Scientist: How does an antibody grip a surface where exposed phenylalanines sit among lysine and arginine side chains? It has to cover oily rings while accommodating the charges beside them. That is the problem at this site on a DUF192 domain-containing protein from Bacillota.

The target sequence is: MRLVNESNGIELAADVKIADTFFSRFKGLMLTDSLPVGHGLYIQPCRSIHTFFMNYSIDVLYINENYEIVGADEQLEPAKMGKRYKGAYSVFELPEGTIMNTGTKVGHSIKLIK

The starting antibody Fv is: VH: QVQLQESGPGLVKPSETLSLTCTVSGFSSPFVHDHWVRQAPGKGLEWLGVIMDDEDYSYNTPFTSRLTISVDTSKNQFSLKLSSVTAADTAVYYCARLDPAYSVHWGQGTLVTVSS VL: EIVLTQSPDFQSVTPKEKVTITCRASQSVKVFLHWYQQKPDQSPKLLIKHASILDSGIPSRFSGSGSGTDFTLTINSLEAEDAATYYCQQDKSDTLTFGQGTKLEIK

Here is the predicted structure of the unmutated complex.
Amino acid sequence: MRLVNESNGIELAADVKIADTFFSRFKGLMLTDSLPVGHGLYIQPCRSIHTFFMNYSIDVLYINENYEIVGADEQLEPAKMGKRYKGAYSVFELPEGTIMNTGTKVGHSIKLIK
Amino acid sequence: QVQLQESGPGLVKPSETLSLTCTVSGFSSPFVHDHWVRQAPGKGLEWLGVIMDDEDYSYNTPFTSRLTISVDTSKNQFSLKLSSVTAADTAVYYCARLDPAYSVHWGQGTLVTVSS
Amino acid sequence: EIVLTQSPDFQSVTPKEKVTITCRASQSVKVFLHWYQQKPDQSPKLLIKHASILDSGIPSRFSGSGSGTDFTLTINSLEAEDAATYYCQQDKSDTLTFGQGTKLEIK
Repeated sequence: MRLVNESNGIELAADVKIADTFFSRFKGLMLTDSLPVGHGLYIQPCRSIHTFFMNYSIDVLYINENYEIVGADEQLEPAKMGKRYKGAYSVFELPEGTIMNTGTKVGHSIKLIK
Repeated sequence: QVQLQESGPGLVKPSETLSLTCTVSGFSSPFVHDHWVRQAPGKGLEWLGVIMDDEDYSYNTPFTSRLTISVDTSKNQFSLKLSSVTAADTAVYYCARLDPAYSVHWGQGTLVTVSS
Repeated sequence: EIVLTQSPDFQSVTPKEKVTITCRASQSVKVFLHWYQQKPDQSPKLLIKHASILDSGIPSRFSGSGSGTDFTLTINSLEAEDAATYYCQQDKSDTLTFGQGTKLEIK
């Protein structure tokens, strides 16, 4: 699965995995060594995330049901709770710096493509 | 400090519904996982299910048709209903709460006997 | 369903001995394997989380190792208070399961 920012045409990730079961959504990226550039995790449903048992920072996009970004956490550090954003339905976890490097902003639309 | 307490009838007749409530004090978080686990006399631990909020839960496969777990966030409580019980459902029932840092708090357990 | 098989089922041990309990999963649970201690008439107590991380307040004589399908709980110098039943537990899959338990008694 590929993640693209439709608002500016920039690819956010080339290889996105999906966490959509109860325990996979809770575990997320726990106890992994890294999230390589071009990779991501889509967690659905999900309104907020945590970084307990992670060893690196990530970027997080909070998405409504219309695939619009309603919140963004840049450089979310390990052992933190993510923010809660009104209207969030799902999240993308991305490599640290992805939001800044792609010019992605709250209000942009995204698309997940096969 | 977080404390969990199971409450409910200790004796249930066969074919009826077993109903328990777990009351939590000392701490509340929107990201906790609330579990029910049971242990038949002299046997091991058996997981029944988990709930996070009103619509997000998972039940152990043998119990999917008989089990309902629910939350009442205003009272900081979660509950268990197990329908159509038999003698095989006689056990100590535990509630447990897990937070994202993998801190686990258990109730003391309550024995429920299914007997005619 | 992921079946967890512990070995041994029962062990009679002398204080100060090193004790090793194994847990074998029927399929990979990665590191999502946890260890509990349960004393008679008490609720379970978490010892080790995520295969090898000691829970807060647990004595350093307890340790855990392994990943995938083969896991070990070690008690390096057994104390009398360690007489209990020990369970492994996985939450890798959507059906959380426990091992059958290992009972330790003091001789």

Colleague: All structures here, and all verdicts on binding, come from computation rather than measurement. HC and LC mark the antibody's heavy and light chains, and residues without either label belong to the target. Numbering runs sequentially along each chain. Each round modifies the reference, the best design so far, and is compared with it.

Scientist: Take LC Asp94 to Trp, in CDR-L3. The aspartate rests against target Thr21 and hydrogen-bonds to it and to the Phe23 backbone. What happens?

Colleague: Predicted affinity decreases sharply, so the starting design remains the reference. The variant has no reliable modelled pose from which to read contacts. A bulky indole may simply not fit this polar spot.

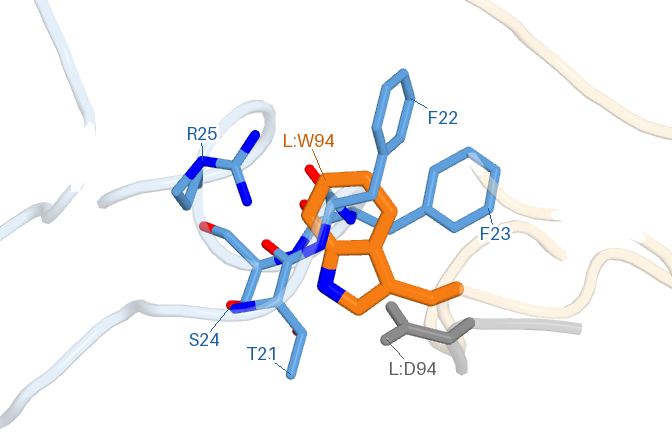
LC Asp94 to Trp is laid onto the earlier pose near Thr21, Phe22 and Phe23, with the old side chain gray, the new one orange and target residues blue. Here and below, any dashes link polar atoms that lie close in one sampled model; a bond that most other predictions lack is treated as absent in the text.

Scientist: And next door, LC Ser93 to Glu? The serine only grazes Phe23.

Colleague: This is predicted to strengthen binding and becomes the reference. The glutamate lies against Thr21 and hydrogen-bonds to it, while its backbone bonds to that of Phe23. LC Asp91 gains a salt bridge to Lys27, although LC Lys92 and LC Asp94 lose hydrogen bonds to Lys27 and Thr21, respectively. The benefit could come from the side chain or from how the loop sits.

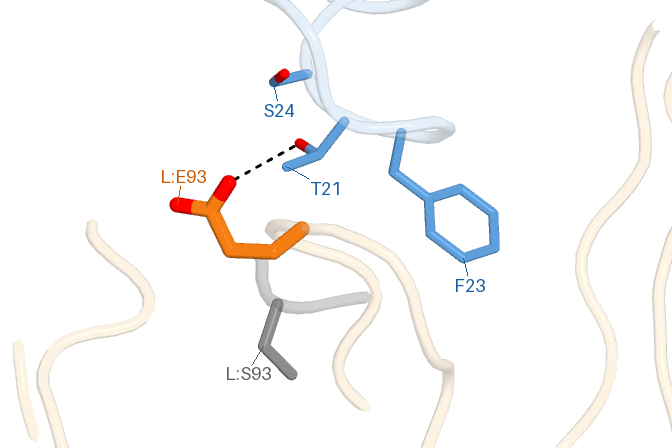
LC Ser93 to Glu is shown with target Thr21, Phe23 and Ser24.

Scientist: What about HC Ser58 to Ala, in CDR-H2, where the serine touches Phe22?

Colleague: Predicted affinity holds steady, and the reference keeps serine. Alanine still touches Phe22, and HC Met52 now leans on that ring too. The hydroxyl appears dispensable.

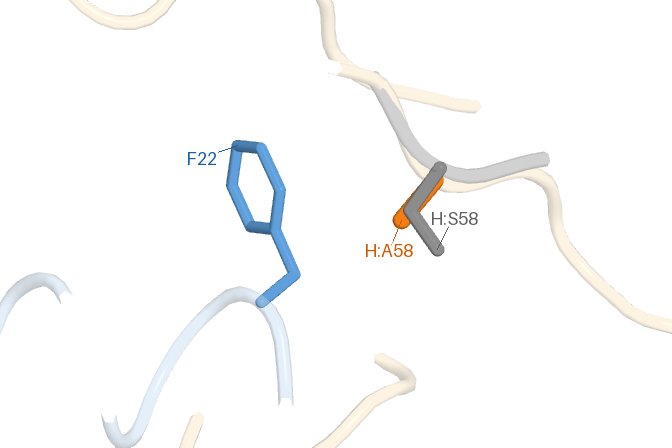
HC Ser58 to Ala is shown beside target Phe22.

Scientist: In CDR-H1, HC Ser29 just brushes Met81. How does HC Ser29 to Val fare?

Colleague: It is expected to bind about equally well and is not adopted. Valine finds no lasting contact with the target, so its extra hydrophobic surface probably goes unused.

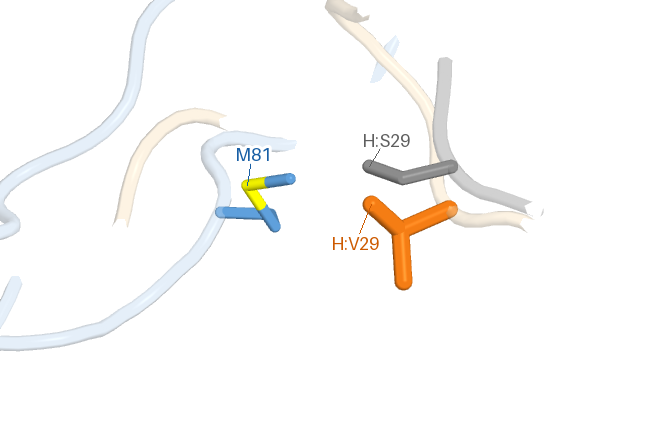
HC Ser29 to Val appears with target Met81.

Scientist: Suppose HC Ser58 to Ala is paired with LC Leu96 to Asp. The serine touches Phe22, and the CDR-L3 leucine lies against Phe23.

Colleague: The pair is predicted to weaken binding and is dropped. Both positions still contact their rings, but LC Asp94 loses a hydrogen bond to the Phe22 backbone. Since the alanine alone is neutral, the new aspartate is the likely cause: stripping water from a carboxylate to set it against a phenyl ring is costly.

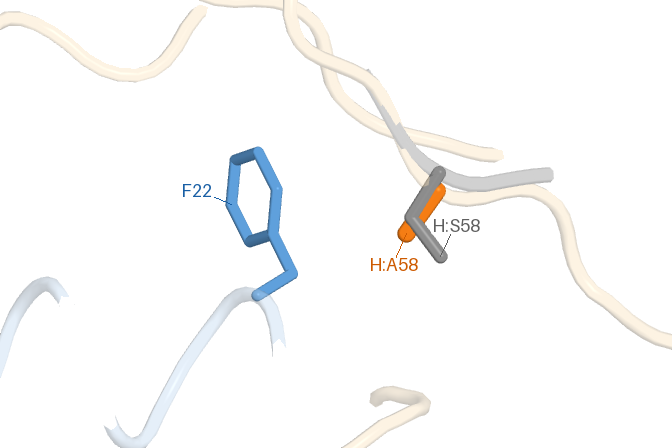
HC Ser58 to Ala, one of the paired substitutions, is shown with target Phe22.

Scientist: What of HC Glu55 to Gly with HC Tyr57 to Ile, both in CDR-H2? The glutamate forms a salt bridge with Arg47, and the tyrosine skims Phe22.

Colleague: Computed binding is about the same, so the reference stands. Glycine gives up the bridge, and isoleucine also only skims Phe22. HC Phe31 trades contact with Ile49 for Arg84. The bridge may be worth little, as is common where water competes for the charges.

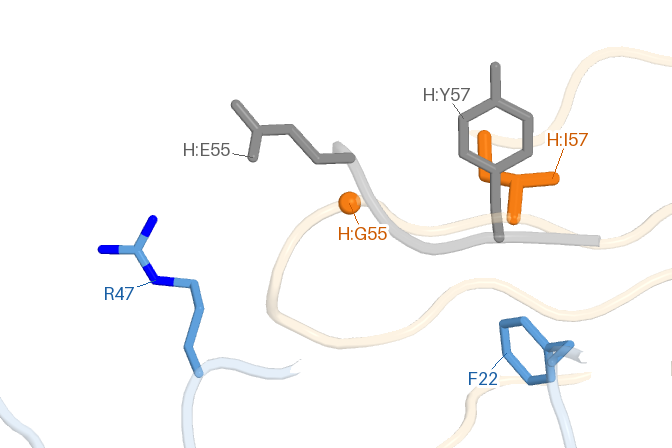
HC Glu55 to Gly and HC Tyr57 to Ile are shown with target Phe22 and Arg47.

Scientist: Consider HC Phe31 to Ile, in CDR-H1. The ring sits against Ser48, Ile49 and Met81.

Colleague: Predicted affinity increases greatly, and this becomes the reference. Isoleucine keeps those partners and adds Phe26, while HC Val50 picks up Phe23. A smaller, branched side chain plausibly lets the heavy chain settle more snugly against the target's aromatic helix.

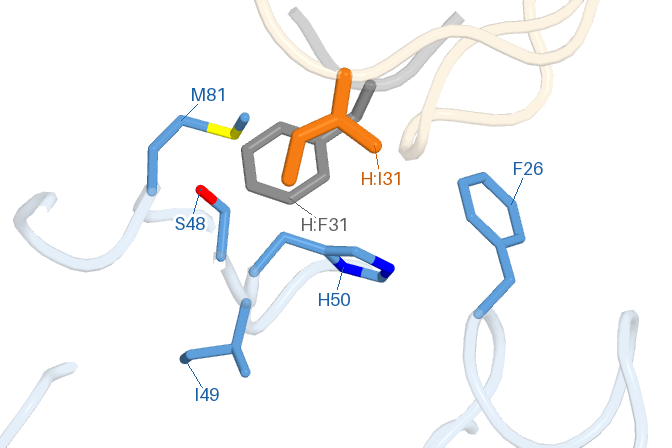
HC Phe31 to Ile is shown among target Phe26, Ser48, Ile49, His50 and Met81.

Scientist: How about HC His33 to Leu with HC Met52 to Asn? The CDR-H1 histidine meets Phe22, Phe23 and Phe26, while the CDR-H2 methionine hardly reaches Phe22.

Colleague: This variant is expected to be a stronger binder, and both substitutions carry forward. Leucine meets the same rings, and asparagine rests on Phe22. HC Asp53 and HC Asp54 gain salt bridges to Arg84, though the bridge from LC Asp91 to Lys27 and the contact of HC Val50 with Phe23 disappear. Leucine may suit the oily cluster better, or asparagine may reposition its loop; their contributions cannot be separated.

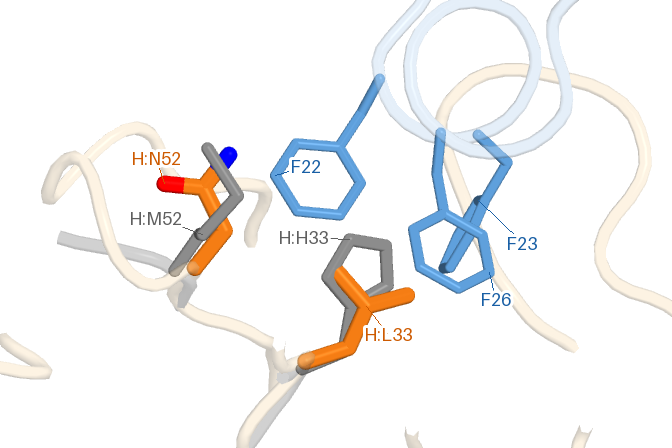
HC His33 to Leu and HC Met52 to Asn appear with target Phe22, Phe23 and Phe26.

Scientist: Now HC Asp53 to Arg with LC Ile53 to Val. The aspartate pairs with Arg84, and the CDR-L2 isoleucine touches target Phe53.

Colleague: Predicted affinity hardly moves, and neither is kept. Neither new residue holds a steady target contact. HC Asn52 also leaves Phe22, and LC Lys49 leaves Phe53. The contacts do not explain why these losses are tolerated.

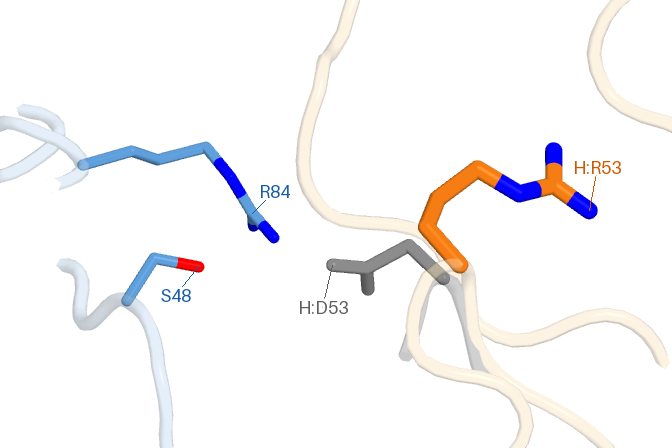
HC Asp53 to Arg is shown with target Ser48 and Arg84.

Scientist: What does LC Asp94 to Phe do? In this reference, the aspartate touches Thr21 and hydrogen-bonds to the Phe22 backbone.

Colleague: It is predicted to weaken binding severely, so aspartate stays. The new ring merely grazes Phe23. HC Leu33 and HC His35 both lose Phe23, and HC Asp54 loses its bridge to Arg84. That suggests a local misfit spreading across the interface.

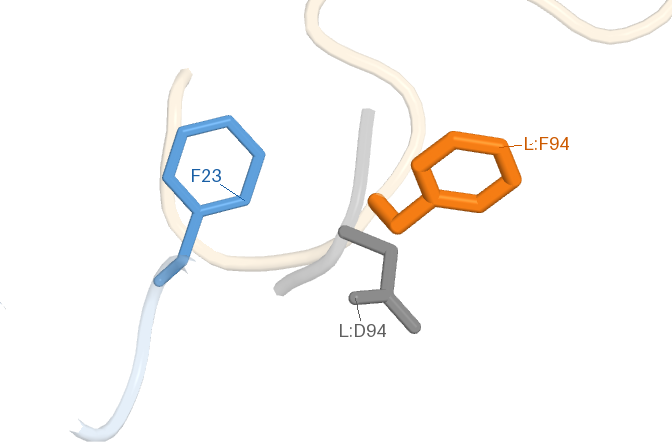
LC Asp94 to Phe is shown near target Phe23, with the old binder laid onto the new pose.

Scientist: And LC Asp91 to Met? This CDR-L3 aspartate lies against Phe23 and bonds through its backbone to Lys27.

Colleague: Binding is predicted to stay level, leaving the reference in place. Methionine keeps both interactions and reaches Phe26, while LC Lys92 loses its bond to Lys27. The negative charge seems unnecessary here, perhaps because the hydrogen bond uses the main chain.

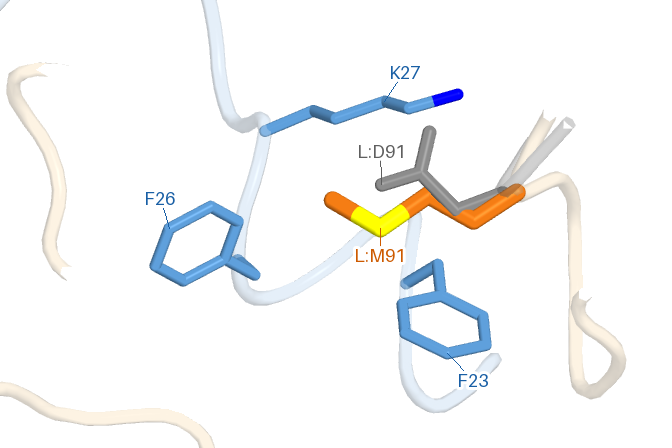
LC Asp91 to Met appears with target Phe23, Phe26 and Lys27.

Scientist: What about LC Asp94 to His, again replacing the residue that touches Thr21 and bonds to the Phe22 backbone?

Colleague: Expected affinity is essentially unchanged, and aspartate is retained. Histidine stays against Thr21 without the backbone bond, and LC Asp91 regains its bridge to Lys27. So neither the aspartate's charge nor that bond looks essential. A modestly sized polar residue may be enough.

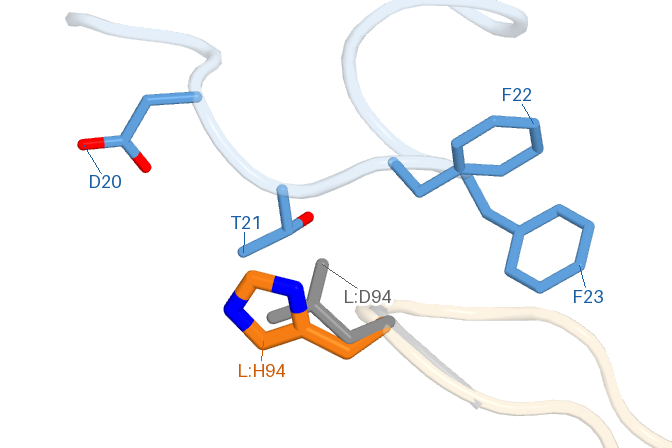
LC Asp94 to His is shown with target Asp20, Thr21, Phe22 and Phe23.

Scientist: In CDR-H3, take HC Leu98 to Arg with HC Tyr102 to Ile. The leucine contacts Phe26, and the tyrosine contacts Phe53.

Colleague: That is expected to be a much weaker binder and is set aside. Arginine still lies against Phe26, but isoleucine has no stable partner on the target. A charge in a hydrophobic patch, the lost aromatic contact, or both could be responsible.

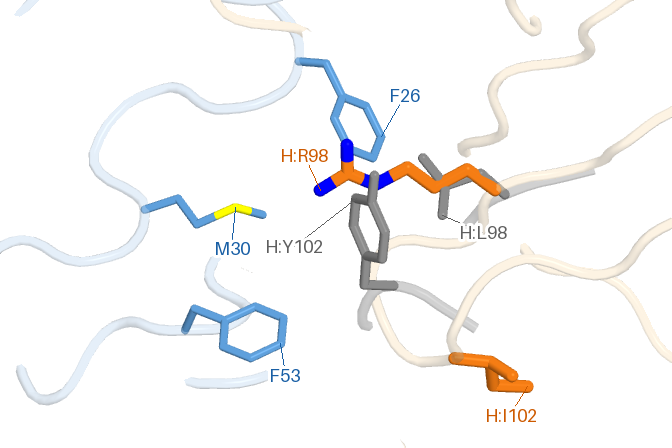
HC Leu98 to Arg and HC Tyr102 to Ile appear with target Phe26, Met30 and Phe53.

Scientist: How does LC Asp94 to Tyr compare with the aspartate on Thr21 and the Phe22 backbone?

Colleague: Predicted affinity decreases steeply, and the reference holds. Tyrosine only brushes Phe23. HC Leu33 and HC His35 lose that ring, and HC Pro30 loses Met81. With tryptophan and phenylalanine also disfavored but histidine tolerated, the larger aromatic rings probably exceed the available space.

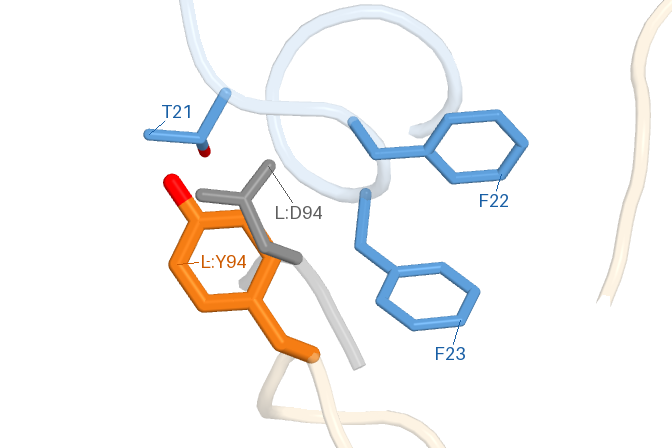
LC Asp94 to Tyr is shown with target Thr21, Phe22 and Phe23.

Scientist: What about HC Asp53 to Asn, at the salt bridge with Arg84?

Colleague: Modelled binding is much the same, so it is not carried forward. Asparagine makes no persistent target contact, and HC Asn52 slips off Phe22. Together with the arginine variant at this position, that suggests the bridge contributes little.

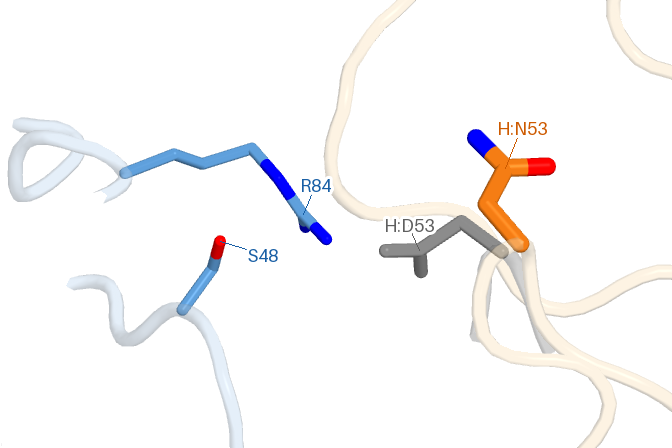
HC Asp53 to Asn appears with target Ser48 and Arg84.

Scientist: And HC Val50 to Ile, in CDR-H2? The valine sits against Phe22.

Colleague: The substitution is predicted to weaken binding, so valine stays. Isoleucine touches both Phe22 and Phe23, but HC His35 and the framework residue HC Trp47 lose Phe23. The added carbon may nudge that ring away from its other partners.

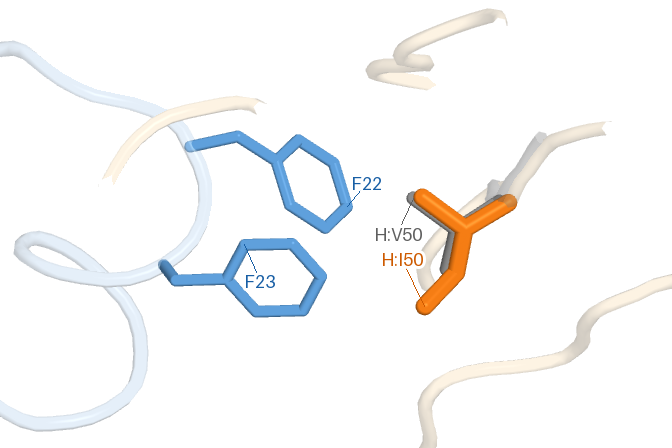
HC Val50 to Ile is shown with target Phe22 and Phe23.

Scientist: Consider HC Asn52 to Tyr with HC Ser58 to Met. Both existing residues touch Phe22.

Colleague: There is a large decrease in predicted affinity, and neither is adopted. Methionine keeps Phe22, while tyrosine only skims Phe22, Arg47 and Ser48. HC Asp53 switches its bridge from Arg84 to Arg47, and HC Asp54 loses Arg84 too. Added bulk probably displaces CDR-H2, though neither substitution can be blamed alone.

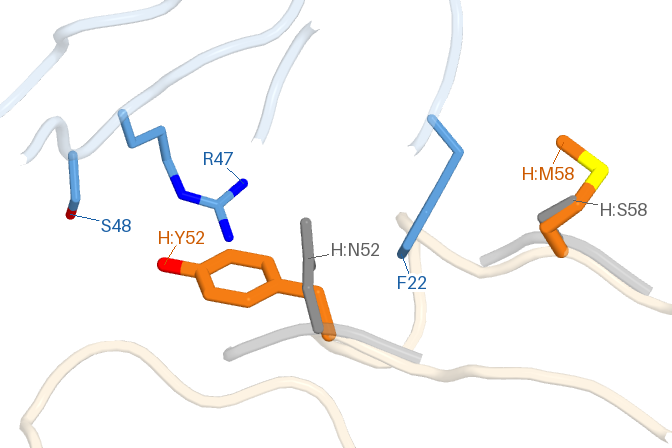
HC Asn52 to Tyr and HC Ser58 to Met appear with target Phe22, Arg47 and Ser48.

Scientist: What about LC Glu93 to Gly? The glutamate rests on Thr21, hydrogen-bonds to it through side chain and backbone, and also bonds to the Phe23 backbone.

Colleague: Binding is predicted to be preserved, and the reference keeps glutamate. Glycine loses the side-chain contacts but retains the backbone bonds to Thr21 and Phe23. Glutamate's advantage over serine may therefore lie in a main-chain arrangement that glycine can also adopt.

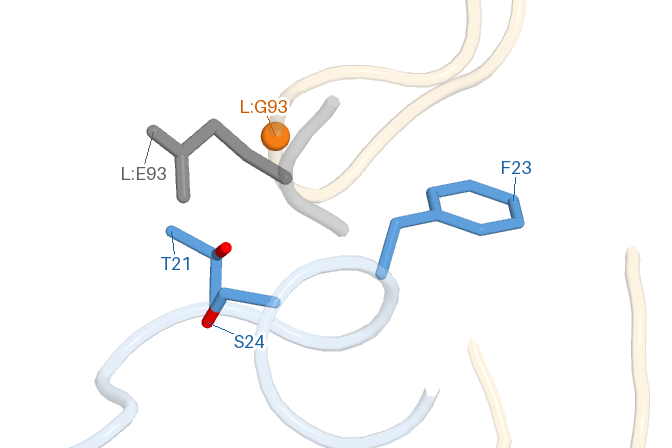
LC Glu93 to Gly is shown with target Thr21, Phe23 and Ser24.

Scientist: Which design comes out best overall?

Colleague: The one combining LC Ser93 to Glu, HC Phe31 to Ile, HC His33 to Leu and HC Met52 to Asn. It is expected to be a far stronger binder than the start, and its interface is modelled with confidence.

Its sequence is: VH: QVQLQESGPGLVKPSETLSLTCTVSGFSSPIVLDHWVRQAPGKGLEWLGVINDDEDYSYNTPFTSRLTISVDTSKNQFSLKLSSVTAADTAVYYCARLDPAYSVHWGQGTLVTVSS VL: EIVLTQSPDFQSVTPKEKVTITCRASQSVKVFLHWYQQKPDQSPKLLIKHASILDSGIPSRFSGSGSGTDFTLTINSLEAEDAATYYCQQDKEDTLTFGQGTKLEIK

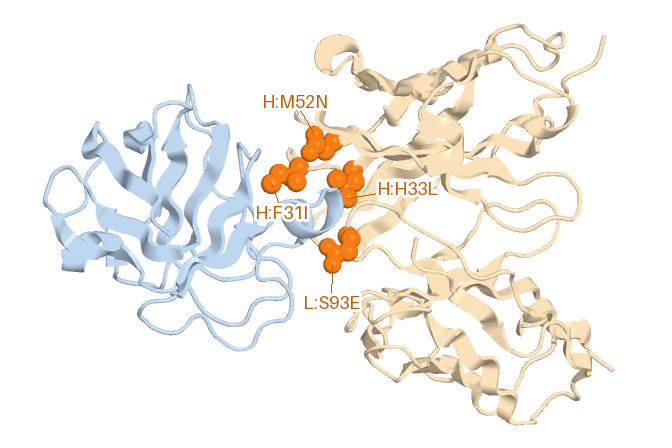
The whole final complex is shown with the target pale blue, the binder pale orange and side chains that differ from the start as orange spheres.

Scientist: So what does this target want from a binder?

Colleague: The predictions favor closely fitted, mostly hydrophobic packing around Phe22, Phe23 and Phe26. Aliphatic side chains supply much of it, at HC Ile31, HC Leu33, HC Val50, HC Leu98 and LC Leu96, with HC His35 and HC Trp47 also holding Phe23. Nearby, HC Pro100 and HC Tyr102 cover target Phe52 and Phe53. Beside Thr21, the predictions favor backbone hydrogen bonds from LC position 93, as glutamate or glycine, and a compact polar residue at LC position 94, as aspartate or histidine.

They disfavor large aromatics at LC position 94, a carboxylate at LC position 96 and even a little more bulk at HC position 50. Paired substitutions also caution against enlarging HC positions 52 and 58 together, or charging HC position 98 while removing HC Tyr102. The salt bridges from HC Asp53 and HC Glu55 appear expendable, so the fit around the phenylalanines comes first.